The target was the flagellar protein FliJ from Helicobacter.

Target sequence: MKTSFSPILKAKKSELEKQEIVIAKIAQKISQKFEQISLLQAEMHAFLAPSTGTIQDFKILQEGRGSFLFQIDSLHQEISLLKSQKKEAQRVYQHLYREVEKIQYIHSNILKKMITKIKKNEEKNLDEIAAILFHAKEK

Starting binder sequence: SDPRADENDPDVQRMLALFQKSKAGEFGADDAQELIDLALAQPSKSLKKNGRNTRKALKAYKASDEDDKNHAKPNVDKAADRVWGALLSLL

Folding the sequences together gives this model.
Amino acid sequence: MKTSFSPILKAKKSELEKQEIVIAKIAQKISQKFEQISLLQAEMHAFLAPSTGTIQDFKILQEGRGSFLFQIDSLHQEISLLKSQKKEAQRVYQHLYREVEKIQYIHSNILKKMITKIKKNEEKNLDEIAAILFHAKEK
Amino acid sequence: SDPRADENDPDVQRMLALFQKSKAGEFGADDAQELIDLALAQPSKSLKKNGRNTRKALKAYKASDEDDKNHAKPNVDKAADRVWGALLSLL
């Protein structure tokens, strides 16, 4: 059974689903950044494994390590920004969720009124038929 | 000018050993404190400065909530790296 609110409700539910996808995409980006950090940490440890000979060896290792540490720090900064974006997207989701609930309530009340009206018409029609049949017998 | 560091000084050798420990992924808060103490004991102004910076980062790390520790530890590592950079430039 449909009301004039059925297409509005459907459109709002679609907006809510789209917002779920926005949130999921941000979460995926965050996960990918953490994976990149893990790979950089592994590369840094492998790059800095075992040579400990001369002071020049230490200088080369320290310079190489600095590049990895800089890249890791940059990824953490990107993650911080993405977490802020996710928080805002979740706030938008909560707003849309409340809008859907309000429309669902209105829709449900309209449906209840329509069903009540149909039942009253059915009772009226059945009473009219019974009255006709009752009078036909008396004759 | 900044005083040179002596590669034969046991304290300098210990700072390089801590660098090796960091390379192995085994550089923790106690190790950072030791590096700080060694750097601050050196006559070099740049080692003292970077030692103080590492102390500040370590204090922030120890004060951070569990959720923040993953972000705060890289700051300790960066500061410690600058101590080793300063040390190596003085050798």

All structures and changes in binding described here were predicted by computation, and none was measured.

Carrying D81->N, the binder was predicted to attach to the target more firmly. In binder helix 4, the aspartate had formed a salt bridge with target R65, hydrogen-bonded to Q62 and rested against L69. The asparagine traded the salt bridge for a hydrogen bond, bonded to the backbone of Q62 and lay against Q62, R65 and L69, while binder D77 also settled against L69. An amide can donate hydrogen bonds as well as accept them, which may have been worth more here than a charge. This variant became the current lead.

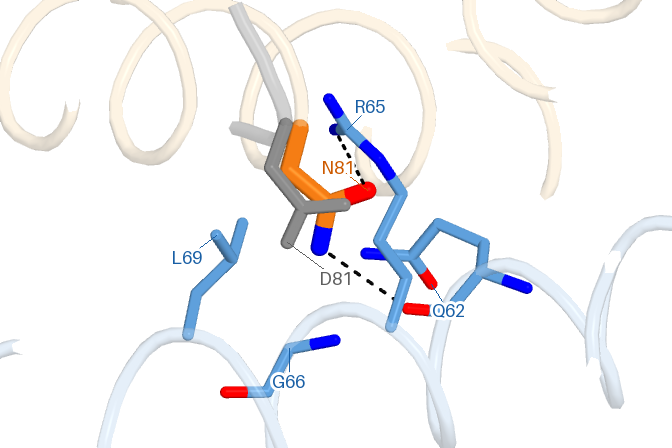
D81->N beside target Q62, R65 and L69, with the old side chain in gray, the new one in orange and target residues in blue. Dashes in these pictures mark polar contacts in a single prediction; the text follows the consensus of the predictions, so the two can differ.

The predicted effect of Q20->K was that binding got neither stronger nor weaker. At this position in binder helix 1, lysine leaned on target F58 as glutamine had, suggesting that either side chain could serve beside the ring. Binder F19 gained contact with target R65, while binder N81 lost it and binder K23 left target L48. The change was not kept.

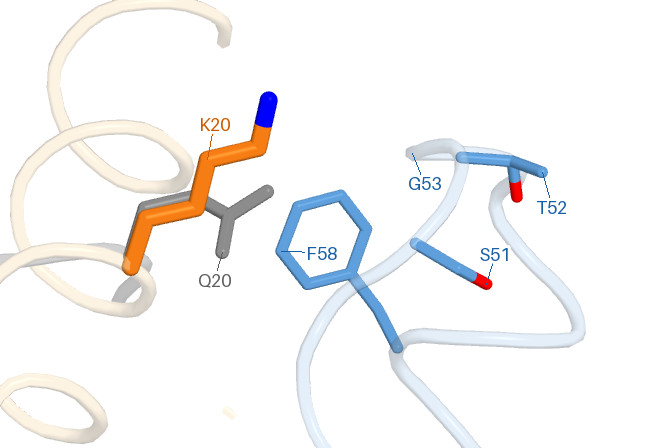
Q20->K with target S51, T52, G53 and F58.

Summary of the prediction for L16->R + H71->Y + G85->D: a large setback. Binder L16 had lain against target F58, and in helix 4, H71 had met target H76 while G85 grazed target Q62. The variant could not be placed reliably on the target, so its contacts were unknown. A charge beside F58 or a side chain in place of glycine might have been disruptive, but no single change could be blamed. The current lead stood.

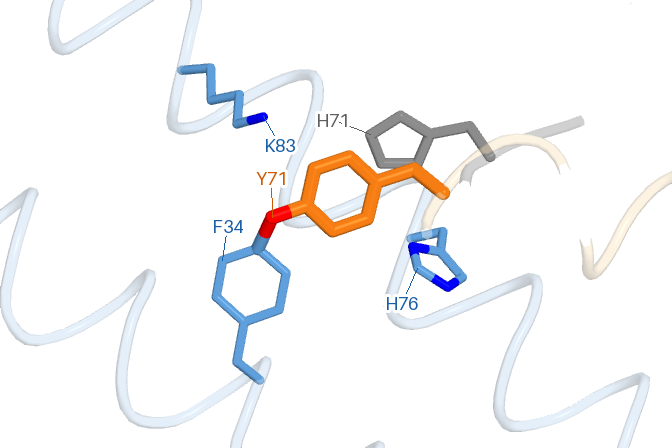
H71->Y with target F34, H76 and K83.

With A24->M + W84->Y + L91->R, the binder was expected to attach far less firmly. In the current lead, A24 had only brushed target H45, W84 had skimmed target Q62 and R65, and the terminal L91 had rested on target I55. No dependable model of the new complex emerged. Arginine would plausibly be a poor partner for the nonpolar I55, although its effect could not be separated from the others. All three changes were dropped.

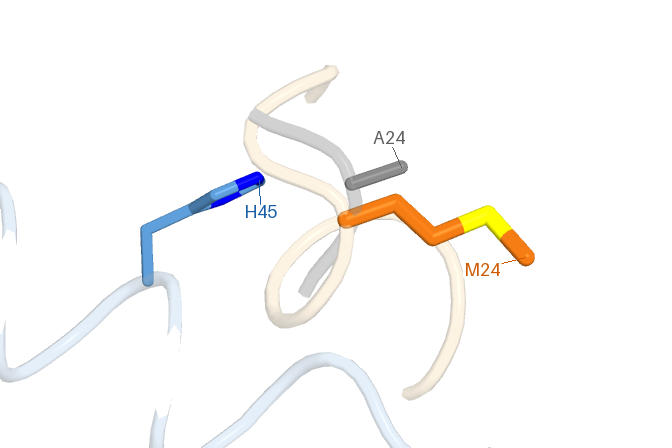
A24->M near target H45, with the variant laid onto the pose of the current lead.

The computed effect of F19->T was to leave binding about where it was. The phenylalanine in binder helix 1 had spread across target F58, L61 and Q62, whereas the threonine offered only a hydrogen bond from its backbone to target R65. Binder P74 gained contact with target I72, and binder Q20 and K78 lost some packing. The contacts did not explain why removing the ring cost so little. The current lead retained F19.

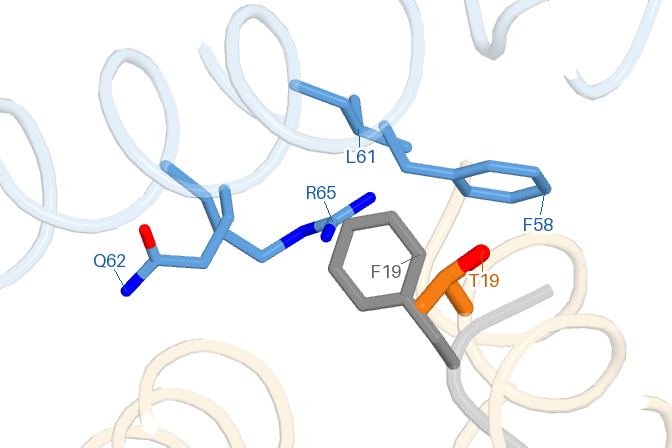
F19->T among target F58, L61, Q62 and R65.

In summary, S22->E was predicted to be a neutral change. The serine in binder helix 1 had hardly reached target R65, while the glutamate lay against it and formed a salt bridge. Binder N81, however, lost its hydrogen bond and packing with the same arginine, so one interaction may simply have replaced another. The glutamate was not carried forward.

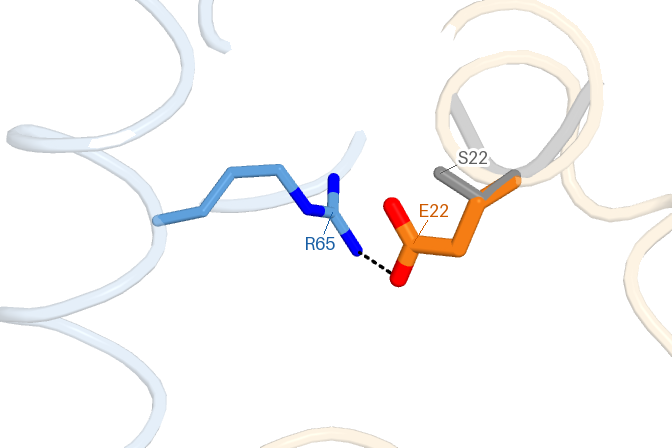
S22->E next to target R65.

Carrying W84->Q, the binder was predicted to hold the target far less firmly. The tryptophan in helix 4 had made only glancing contact with target Q62 and R65, yet its replacement left no trustworthy bound arrangement. Such light contact did not account for the loss. The large ring may have supported the binder's own fold or the shape of its binding face, and its removal may also have hurt the earlier variant containing W84->Y. The tryptophan stayed.

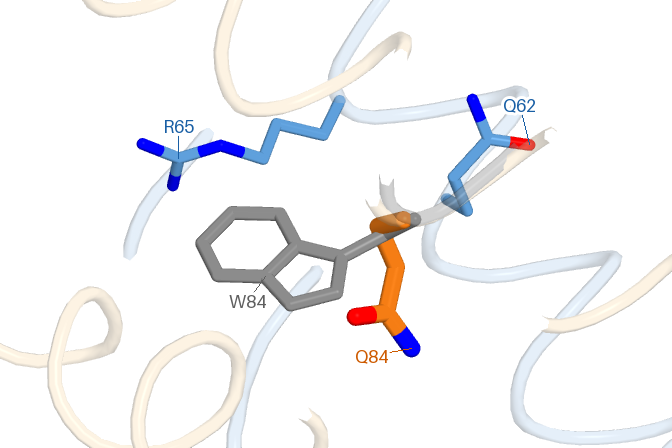
W84->Q with target Q62 and R65.

The expected effect of F19->Y + Q20->K + N81->S was much weaker binding. Binder F19 and Q20 had both lain against target F58, and binder N81 had engaged target Q62, R65 and L69. The variant's position on the target was too uncertain to show what replaced these contacts. Because Q20->K had been neutral alone, suspicion fell on the added hydroxyl at 19, the shorter side chain at 81, or the combination. The current lead was unchanged.

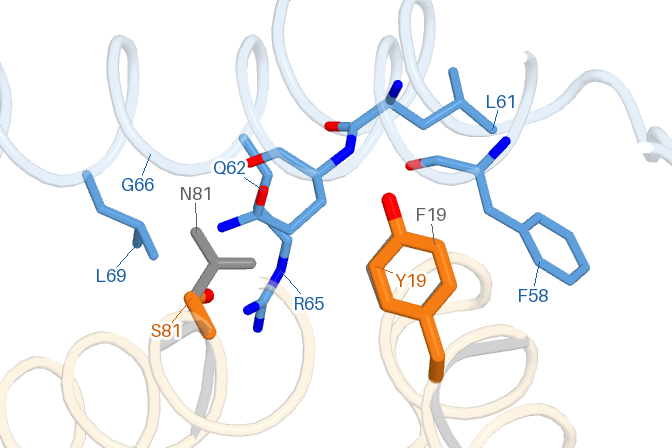
N81->S and F19->Y near target F58, Q62, R65 and L69, with the variant laid onto the pose of the current lead.

Summary of the prediction for P74->H: a large improvement. The proline in binder helix 4 had scarcely met target H76. The histidine nestled against target L69, I72, D73 and H76 and hydrogen-bonded to both the side chain and the backbone of D73. A ring with polar nitrogens seemed well suited to this partly nonpolar, partly charged patch, and removing proline may also have steadied the helix. Some contacts lapsed elsewhere, including the hydrogen bond from binder N81 to target R65. The variant became the current lead, with N81 and H74 together.

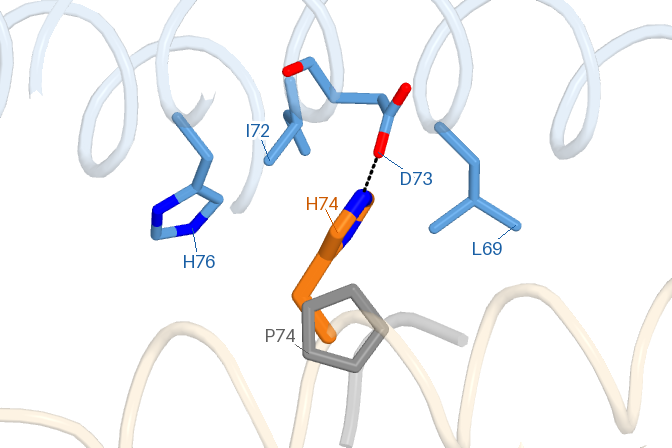
P74->H with target L69, I72, D73 and H76.

Bearing L16->Y, the binder was expected to attach with about equal firmness. The tyrosine in helix 1 preserved the leucine's contact with target F58 and extended to target G53. Binder W84 came against F58 as binder Q20 left it, so the packing around that ring appeared to have been redistributed without net gain. The current lead kept its leucine.

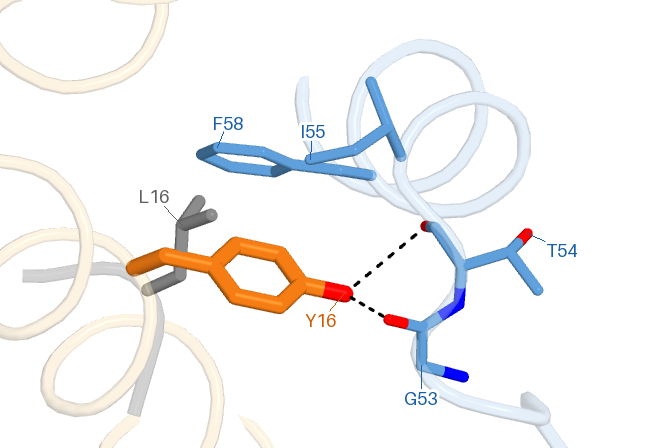
L16->Y with target G53, T54, I55 and F58.

The modelled effect of Q20->A was that binding grew neither stronger nor weaker. The glutamine had rested on target F58, but the alanine found no lasting contact with the target. Elsewhere, the backbone of binder D67 gained a hydrogen bond to target K83. Together with the lysine result, this suggested that the side chain at 20 contributed little. The change was set aside.

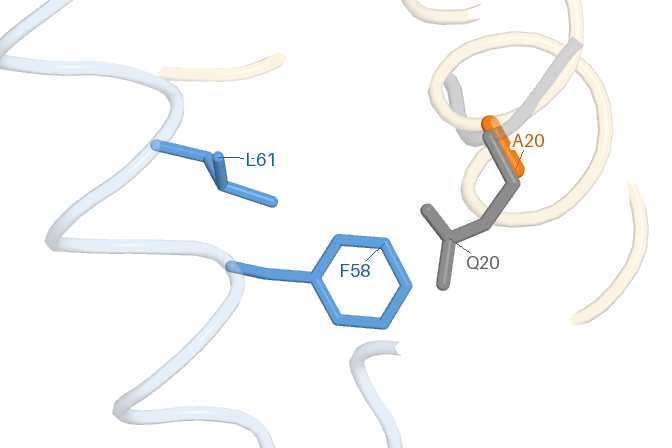
Q20->A near target F58 and L61.

In sum, K23->H was computed to be a neutral change. The lysine in binder helix 1 had lain against target L61. The histidine kept that contact, added packing with target H45, F47 and A49, and hydrogen-bonded to R65 and the backbone of F47, while its own backbone bonded to H45. Why this richer network brought no advantage was unclear, although burying polar groups carries a cost in lost bonds to water. The current lead remained as it was.

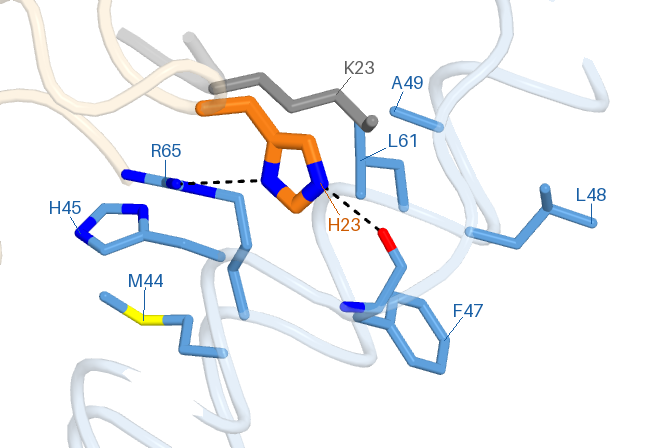
K23->H among target H45, F47, A49, L61 and R65.

Carrying L16->I + Q20->L + L88->E, the binder was predicted to attach less firmly. Binder I16 still met target F58, while L20 only grazed target L61. In helix 4, L88 had covered target F58, K59 and Q62; the glutamate lost Q62 and brought its negative charge close to target E63. Binder N81 also lost its packing on Q62. Since other changes at 16 and 20 had been tolerated, charge repulsion at 88 was a plausible cause, though it was not tested alone. The variant was discarded.

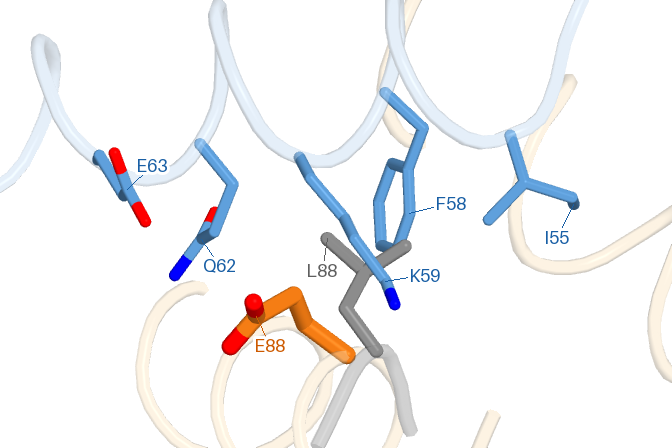
L88->E with target F58, K59, Q62 and E63.

The predicted effect of E7->S was essentially unchanged binding. The glutamate, in a binder loop, had made only marginal contact with target I55, and the serine made none that persisted. The position probably lay too near the rim of the interface to matter much, and the current lead kept E7.

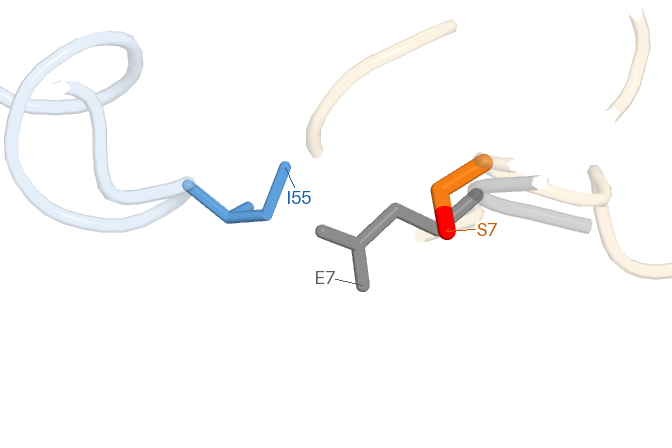
E7->S near target I55.

Summary of the prediction for L16->F + F19->Y + D77->S: a large setback. Binder F16 still rested on target F58, and S77, like the aspartate before it, only brushed target L69. Binder Y19, however, retained just F58, where phenylalanine had also reached target L61, Q62 and R65. Both variants containing F19->Y thus fared badly, whereas threonine had been tolerated. The site may have accepted a smaller residue more readily than a ring lengthened by a hydroxyl, but tyrosine was never tried alone. None of these changes was kept.

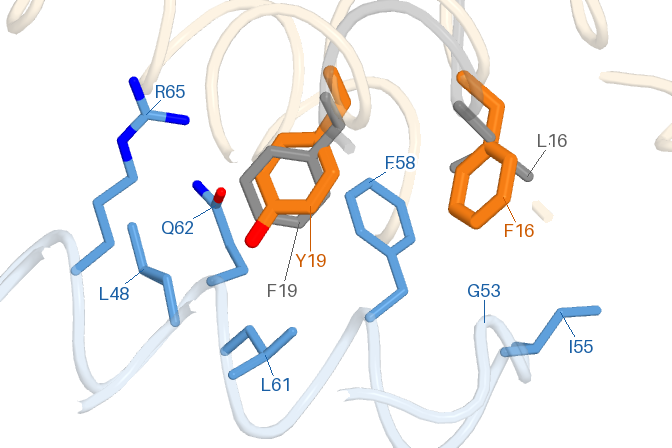
F19->Y and L16->F with target I55, F58, L61, Q62 and R65.

With S22->A + K23->L + N70->V, the binder was predicted to attach more firmly. Binder S22 had hydrogen-bonded to target R65 through its side chain, and the alanine did so through its backbone. The leucine at 23 kept the lysine's contact with target L61, added P50 and made a backbone hydrogen bond to H45. In helix 4, N70 had hardly reached target H76, whereas the valine lay against target F34. Binder Q20 gained a hydrogen bond to the backbone of target S51, although binder L16 left target F58. Better nonpolar matching at both ends of the site may have produced the gain, but the credit could not be divided. This variant became the current lead.

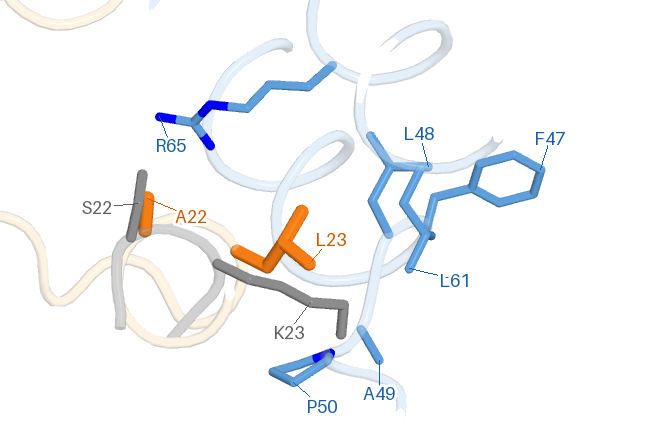
K23->L and S22->A with target L48, P50, L61 and R65.

The best design overall carried S22->A + K23->L + N70->V + P74->H + D81->N and was predicted to bind far better than the starting binder.

Final binder sequence: SDPRADENDPDVQRMLALFQKALAGEFGADDAQELIDLALAQPSKSLKKNGRNTRKALKAYKASDEDDKVHAKHNVDKAANRVWGALLSLL

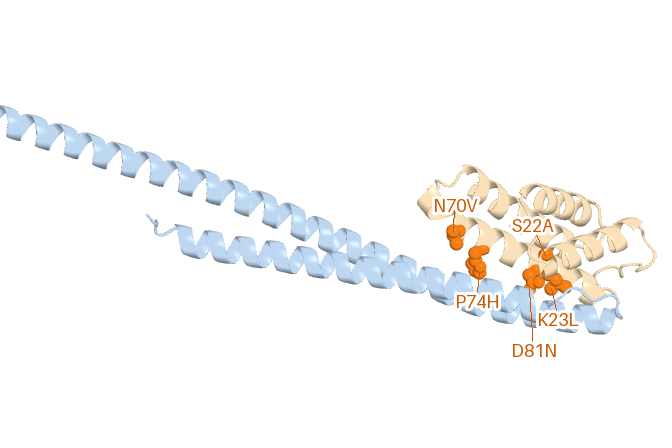
The whole final complex, with the target in pale blue, the binder in pale orange and the side chains that differ from the start as orange spheres.

Against this target, the predictions favored a binder that laid helices 1 and 4 along the target's surface from I55 to H76. The clearest preferences were for histidine at binder position 74, packing and hydrogen-bonding around target D73, and a neutral amide at 81, facing target Q62, R65 and L69. Alanine at 22, leucine at 23 beside target P50 and L61, and valine at 70 beside target F34 were favored as a group. Nonpolar binder residues F19, L88 and L91 covered the patch formed by target I55, F58 and L61, and binder K78 supplied a positive partner for target D73. Binder positions 7, 16 and 20 tolerated the single changes tried, and 19 tolerated threonine.

The predictions argued against replacing binder W84, however slight its contact with the target. Less certainly, because these changes came only in combinations, they disfavored tyrosine at 19, an acid at 88 near target E63, and new charges at binder positions 16, 85 and 91. An added salt bridge or hydrogen bond to target R65 was not in itself enough to improve predicted binding.